# Fitting a minibinder to a DUF3710 domain-containing protein

An arginine on a loop of the target, a DUF3710 domain-containing protein, meets the binder in two ways: it rests against nonpolar side chains and pairs its charge with an aspartate. The structures and binding effects described here all come from modelling, so read each as a prediction rather than a measurement.

Target sequence: MALFRRRRAAEAASAAPQDAEETSRADQREDHDAAERLEDEDLIGPWDVEEMPELGERLDLGAVRLPKRQGLQVRMELDKKTRRVVGVNVAVDGSALQVQAFAAPRSAGLWSALRGELTTQISKQGGSVDERTGPFGTELLARLPVRLPDGRSGHRPARFLGADGPRWFLRGVLTGKAAVDAEAGATMEALFGDIVVVRGSDPRPPRDLLPLHLPGKRAVPSDGGTPQIELPPRGPEISEVR

Starting binder, 67 residues: SSRQIFHMPDYGDLDTVLDDNGNVYAEFYPAEGVSESELEEIKKDPEFLIMLYDLLDSVRNNARQRQ

Folding the sequences together gives this model.
Amino acid sequence: MALFRRRRAAEAASAAPQDAEETSRADQREDHDAAERLEDEDLIGPWDVEEMPELGERLDLGAVRLPKRQGLQVRMELDKKTRRVVGVNVAVDGSALQVQAFAAPRSAGLWSALRGELTTQISKQGGSVDERTGPFGTELLARLPVRLPDGRSGHRPARFLGADGPRWFLRGVLTGKAAVDAEAGATMEALFGDIVVVRGSDPRPPRDLLPLHLPGKRAVPSDGGTPQIELPPRGPEISEVR
Amino acid sequence: SSRQIFHMPDYGDLDTVLDDNGNVYAEFYPAEGVSESELEEIKKDPEFLIMLYDLLDSVRNNARQRQ
Repeated sequence: MALFRRRRAAEAASAAPQDAEETSRADQREDHDAAERLEDEDLIGPWDVEEMPELGERLDLGAVRLPKRQGLQVRMELDKKTRRVVGVNVAVDGSALQVQAFAAPRSAGLWSALRGELTTQISKQGGSVDERTGPFGTELLARLPVRLPDGRSGHRPARFLGADGPRWFLRGVLTGKAAVDAEAGATMEALFGDIVVVRGSDPRPPRDLLPLHLPGKRAVPSDGGTPQIELPPRGPEISEVR
Repeated sequence: SSRQIFHMPDYGDLDTVLDDNGNVYAEFYPAEGVSESELEEIKKDPEFLIMLYDLLDSVRNNARQRQ
């Protein structure tokens, strides 16, 4: 049990005619087992790989294992020199989620400090930020300053989700419909919560981005026993593969 | 089916689709403002070609994993 666990945070609307679901089914089993089952049902991601070691229905990007969903468009930003993935954006039905994973200290999370820094930065740029409790804890509701094509200023809504884990921090930025519409938001929140983070054992300074790679590639170096002495293809124009 | 888009810095986007039969379709969209003559230079750029084939290999490998 020693590991990391995250519980679903309540939204404000506790309305609930609350019947105190604490049903005491007591009797048969040890309370210990019942409590563990209840806790497991209340746990939410994003997950550490120790909690969910099997890849399952996820795209393996290295430090981030991204859930596969029908209709999901995955946009990956590449580094020109290394051709590694340095950014991941996911889109569906007019909503978008940008995902980044960072190294964090063993003894402390990053989100609390980063929230303050983001708030200050956005405010200095002419935006605004409110905090609220979301499913993963405190999130930011932001109006980000943008420049219109004619040079005038505008604003767009965005939500910043943060989740601290063992030696990692995962940030999600929701834009589009998910930033303002509750149903679209819940869809993207579910996607964010189904991410698995693979911190790995390599030492990294706090706030460094965790390494990503192309899907379908192994995290370890290629079998480097074969030198890369191939010449680039010459010639044909870029073709579609069918 | 699934869709993966790779942003290739300075070049544009490679838009790929893996259909339910395991077939991979890919199309390249040049960055905004790239002229037709600049596109012809991109198509000959060895760094572009290396990146392109890395991406196509990634998509094919991912398709095999779905097997």

That arginine is R83. The binder's second helix runs past it and the target's L214–K217 loop, while the binder's first strand pairs with the target strand Q73–L78. Each design is compared with the parent, the best design so far.

## The arginine loop and the paired strands

Problem. Binder D54 lies against target R83 and forms a salt bridge with it. What does D54→S do?

Solution. The substitution is expected to hurt greatly, and the binder can no longer be placed reliably. Serine is short and neutral, so the lost charge pairing is the likely cause.

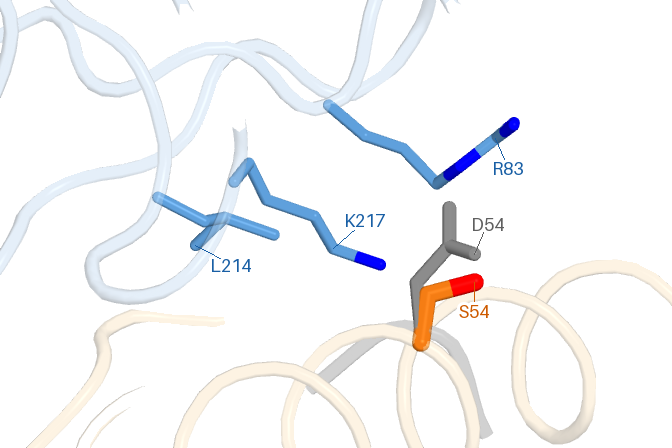
D54→S overlaid on the parent's pose, with the old side chain gray, the new one orange, and target R83, L214 and K217 blue. Only one of the repeated predictions is pictured each time, with dashes for its possible hydrogen bonds; a bond that most other predictions lack is treated as absent in the text.

Problem. On the first strand, binder R3 touches and hydrogen-bonds to target Q73, while its backbone pairs with V74. How does R3→L fare?

Solution. It is computed to be strongly unfavorable, with no dependable binding arrangement. Leucine's side chain cannot form hydrogen bonds, which suggests that Q73 needs a polar partner.

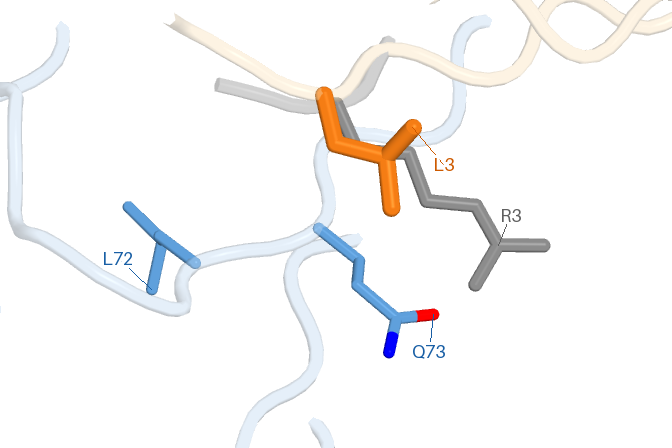
R3→L overlaid on the parent's pose, beside target L72 and Q73.

Problem. Binder I5 pairs through its backbone with target V74 and M76 and leans on R75. What follows from I5→M?

Solution. Methionine is expected to hurt badly, leaving the pose uncertain. Isoleucine branches close to the backbone and favors strands, so a flexible replacement may support the pairing less well.

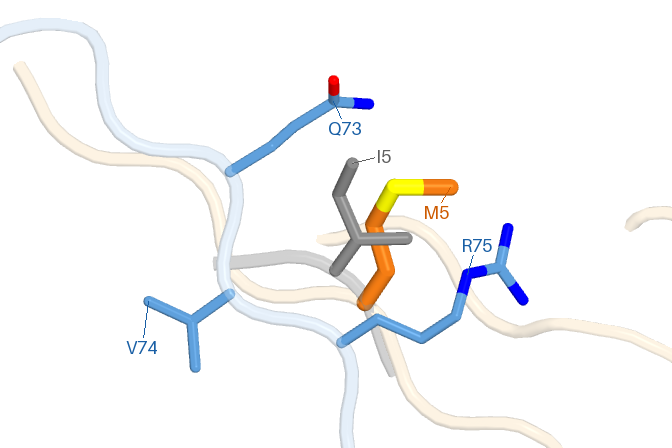
I5→M beside target Q73, V74 and R75.

Problem. Binder R3 and I5 lie against target Q73 and R75, respectively. What is the effect of R3→K/I5→D?

Solution. The pair is computed to be highly unfavorable, and no clear pose emerges. Aspartate might attract R75 but is a poor strand former. That could explain the result, although the lysine may also contribute.

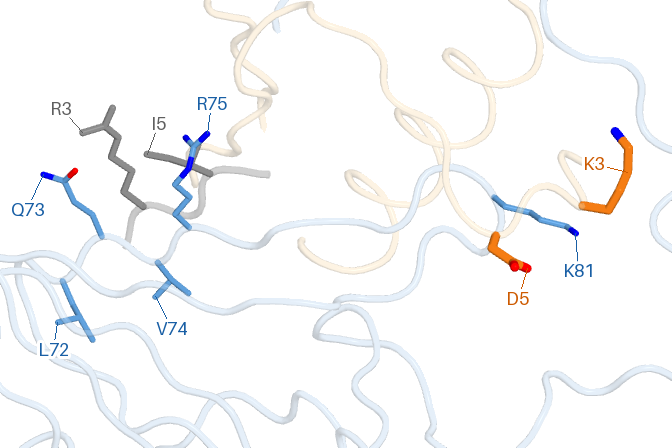
R3→K/I5→D overlaid on the parent's pose, near target Q73, V74 and R75.

Problem. In the loop after the first strand, binder P9 rests on target L78 and K80. What happens with P9→V?

Solution. Valine is expected to hurt severely, and the binder's position becomes unreliable. Proline's ring probably holds the loop in a shape that nonpolar bulk alone cannot maintain. The starting design remains the parent.

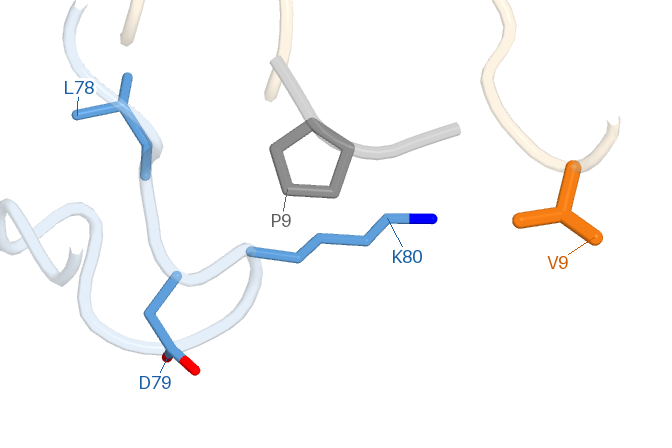
P9→V overlaid on the parent's pose, with target L78, D79 and K80.

## The edges of the interface

Problem. Binder loop residue D10 forms a salt bridge with target K80, and binder R66, at the end of the second helix, sits near the like-charged target K68. How does D10→E/R66→M compare?

Solution. This design is computed to be favorable and becomes the parent. E10 keeps the bridge and also lies along K80, while M66 touches K68. Binder D54 gains a bridge to target K217, though binder E27 and F28 lose their contacts with target E240 and I238. Longer reach at 10, less repulsion at 66, or both could account for the gain.

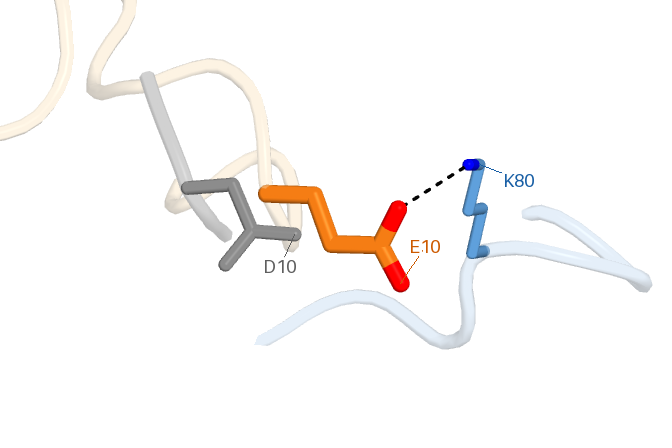
D10→E beside target K80.

Problem. Binder E27, on the third strand, now has no consistent target partner. What does E27→D change?

Solution. The substitution is computed to be neutral, so the parent stays. D27 finds no lasting partner either, and shortening an unengaged side chain presumably matters little.

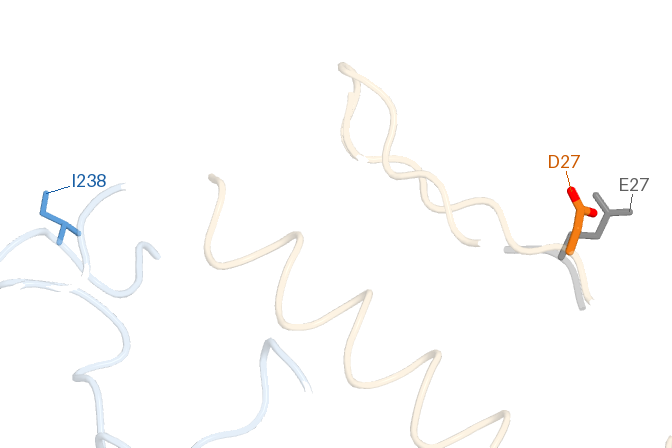
E27→D with target I238.

Problem. Binder S2, early in the first strand, makes no persistent contact with the target. What should S2→L do?

Solution. Leucine is expected to help greatly and is carried forward. The pose shifts, L2 settles against target L59 and L72, and the backbone of binder R3 bonds to that of L72. The gain probably comes from covering a nonpolar patch that serine left unused.

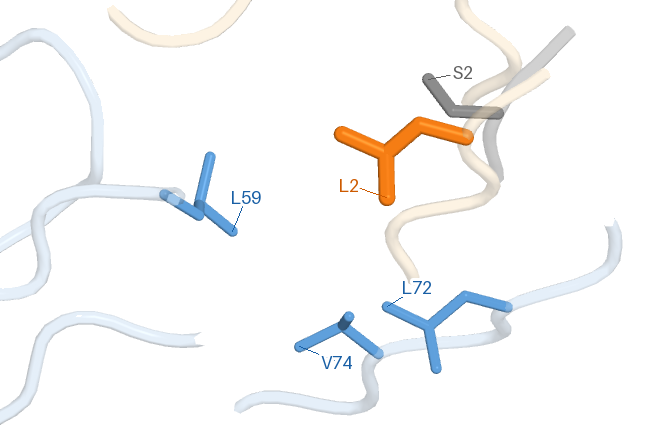
S2→L with target L59, L72 and V74.

## The helix face and the neighboring strands

Problem. On the second helix, binder L55 touches target L78 and L214. How does L55→I fare?

Solution. It is computed to be favorable, giving a new parent. Isoleucine touches the same residues, so the contacts do not explain the gain. Its different branching may simply fit better.

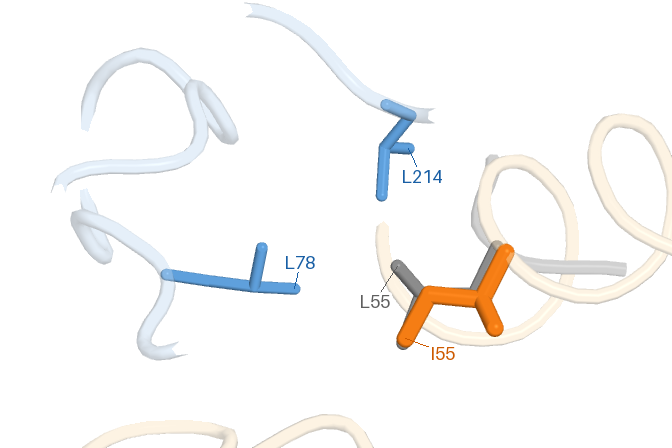
L55→I with target L78 and L214.

Problem. Binder H7 pairs with the backbone of target M76 and L78 and touches E77. Binder D15, on the second strand, has no regular partner, and helix residue S58 hydrogen-bonds to the backbone of target P215. What comes of H7→R/D15→E/S58→F?

Solution. Together they are expected to hurt substantially and are dropped. R7 keeps the strand pairing but approaches the positive target R75, while E15 stays unengaged. F58 trades the hydrogen bond for contact with target L59, L61, M76, L214 and P215. The pose shifts, separating binder L2 from L59 and breaking the bond from binder R3 to Q73. Repulsion at 7 and crowding at 58 are both plausible causes.

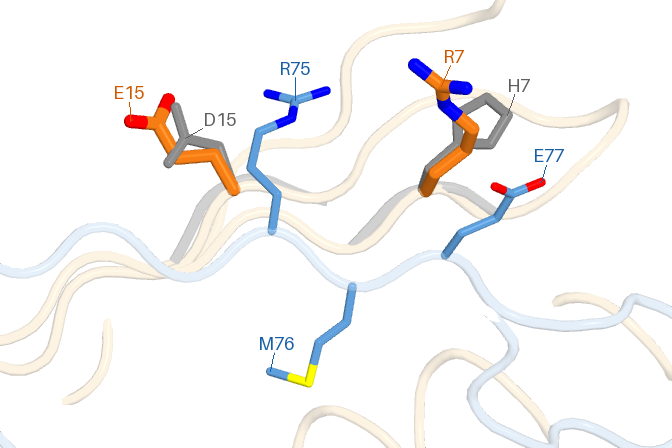
H7→R/D15→E near target R75, M76 and E77, with the parent overlaid on the new pose.

Problem. On the helix, binder M51 sits against target L78, K80 and R83, and binder D57 forms a salt bridge with K217. What does M51→Q/D57→A do?

Solution. The computed effect is very unfavorable, and the parent is kept. Q51 touches only R83, A57 loses the bridge, and binder Y11 leaves target K80. Lost nonpolar packing and lost charge pairing may each contribute.

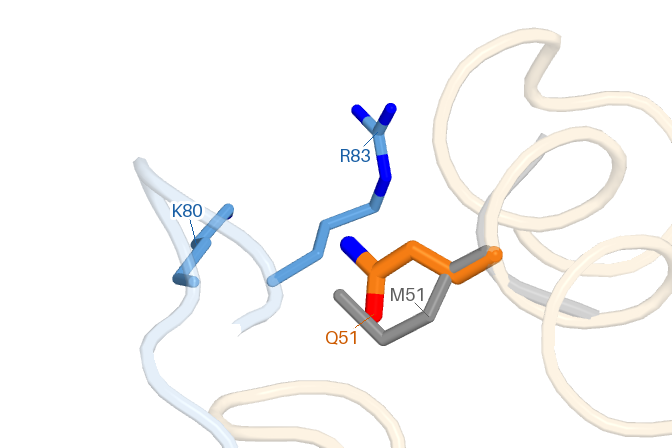
M51→Q near target K80 and R83, with the parent overlaid on the new pose.

Problem. Binder Q4, on the first strand, touches target M76. What is the effect of Q4→Y?

Solution. Little change is expected, and Q4 stays. Tyrosine reaches target L59 and V74 as well as M76, but binder L2 loses L59, so the gain and loss may cancel.

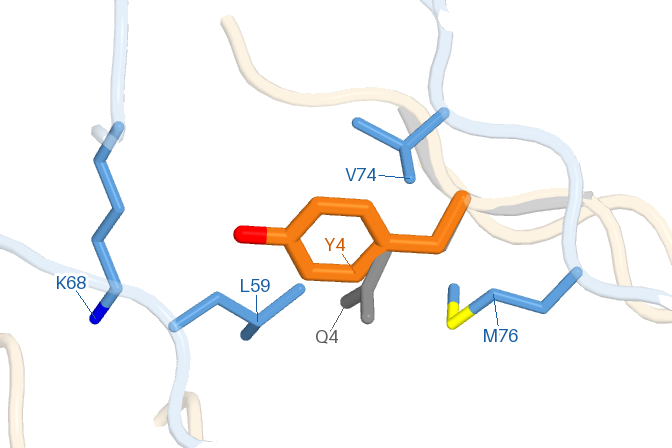
Q4→Y near target L59, V74 and M76, with the parent overlaid on the new pose.

Problem. Binder E10 bridges to target K80, Y29 on the third strand touches target R242, and S58 bonds to the backbone of target P215. How does E10→Q/Y29→W/S58→E compare?

Solution. The combination is expected to hurt sharply and is not kept. No trustworthy pose remains to separate the possible causes: a lost charge at 10, extra bulk at 29, or a carboxylate in largely nonpolar surroundings at 58.

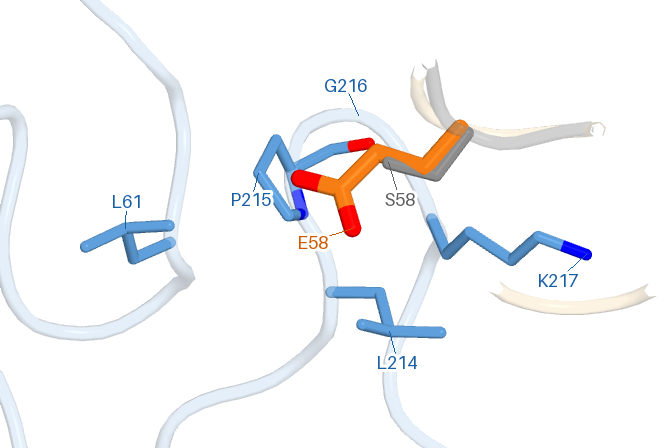
S58→E overlaid on the parent's pose, near target L61, L214 and P215.

Problem. Binder R3 hydrogen-bonds to target Q73 and pairs with the backbone of L72 and V74. Binder Y29 rests on target R242, and helix residue N62 only grazes target L59. What follows from R3→S/Y29→R/N62→L?

Solution. This design is expected to help and becomes the parent. In a shifted pose, S3 keeps the bonds to Q73 and V74, L62 lies against target L59, P215 and G216, and binder N61 bonds to the backbone of G216. Meanwhile, R29 sits near the like-charged target R75, and binder I55 loses target L214. Leucine's packing may outweigh these costs, but no substitution can be credited alone.

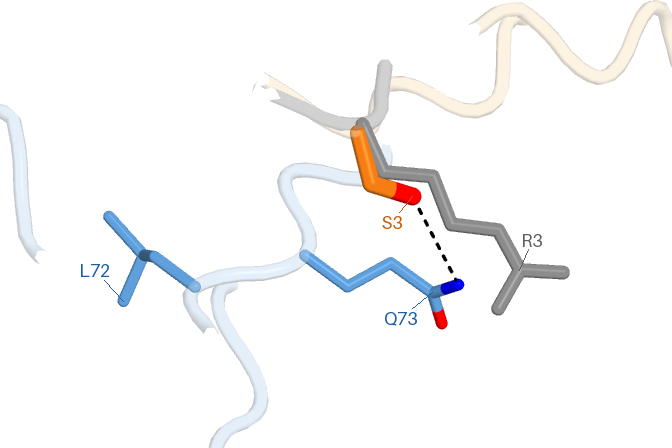
R3→S near target L72 and Q73, with the parent overlaid on the new pose.

Problem. Binder E27 just brushes target E240 and R242, while binder D54 bridges to R83 and K217. What does E27→K/D54→E do?

Solution. The pair is computed to be about neutral and is not adopted. The pose shifts, K27 has no stable partner, and E54 holds R83 but loses K217. Given the serine result, an acid that reaches R83 seems to be what matters.

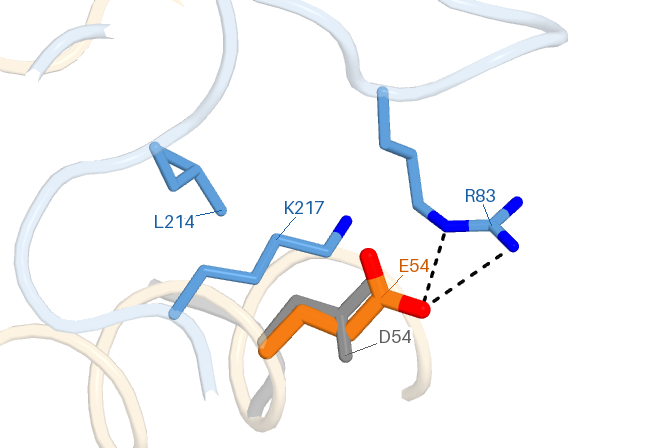
D54→E with target R83, L214 and K217.

Problem. Binder helix residue N61 touches target G216 and hydrogen-bonds to its backbone. How does N61→A fare?

Solution. No appreciable change is expected, so the parent stands. The pose shifts and alanine still touches G216, suggesting that the hydrogen bond adds little.

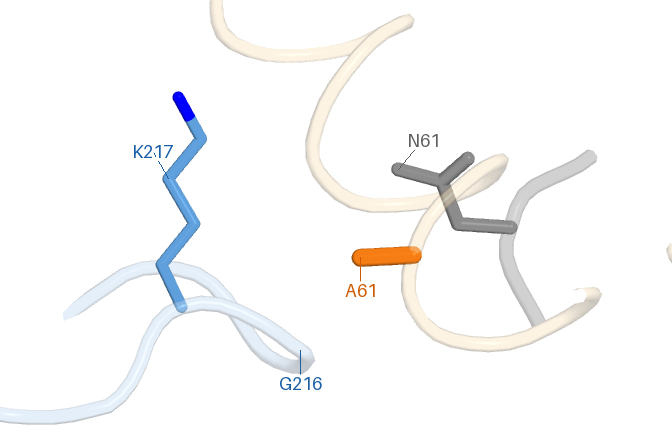
N61→A beside target G216 and K217.

## The whole interface

The best design carries S2→L/R3→S/D10→E/Y29→R/L55→I/N62→L/R66→M. It is computed to be far more favorable than the start, with a confidently modelled interface.

Final sequence: SLSQIFHMPEYGDLDTVLDDNGNVYAEFRPAEGVSESELEEIKKDPEFLIMLYDILDSVRNLARQMQ

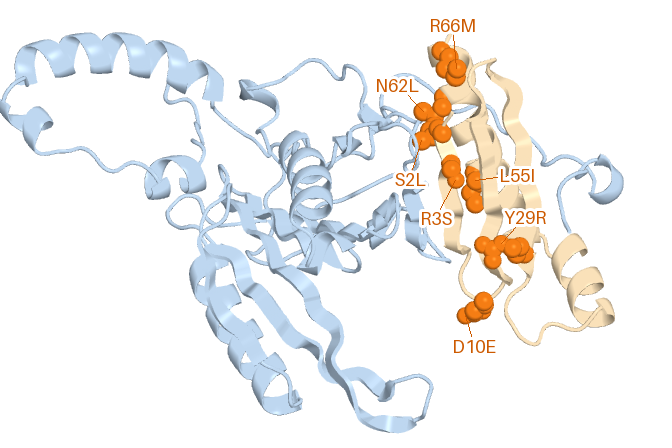
The final complex, with the target pale blue, the binder pale orange, and side chains that differ from the start as orange spheres.

The predictions favor a binder strand paired with target Q73–L78. On the binder, they prefer leucine at 2 to cover target L59, a side chain at 3 that hydrogen-bonds to Q73, isoleucine at 5 and proline at 9. An acid at 10 complements target K80.

Along the binder helix, they favor an acid at 54 for target R83 and isoleucine at 55 against L78. Evidence from combined substitutions, which is less certain, supports nonpolar side chains at 51, 62 and 66, an acid at 57 for target K217, and a small hydrogen-bond donor at 58.

The predictions argue against leucine at 3, methionine at 5, valine at 9 and loss of the charge at 54. More tentatively, they disfavor aspartate at 5, a positive charge at 7, and a bulky or acidic side chain at 58.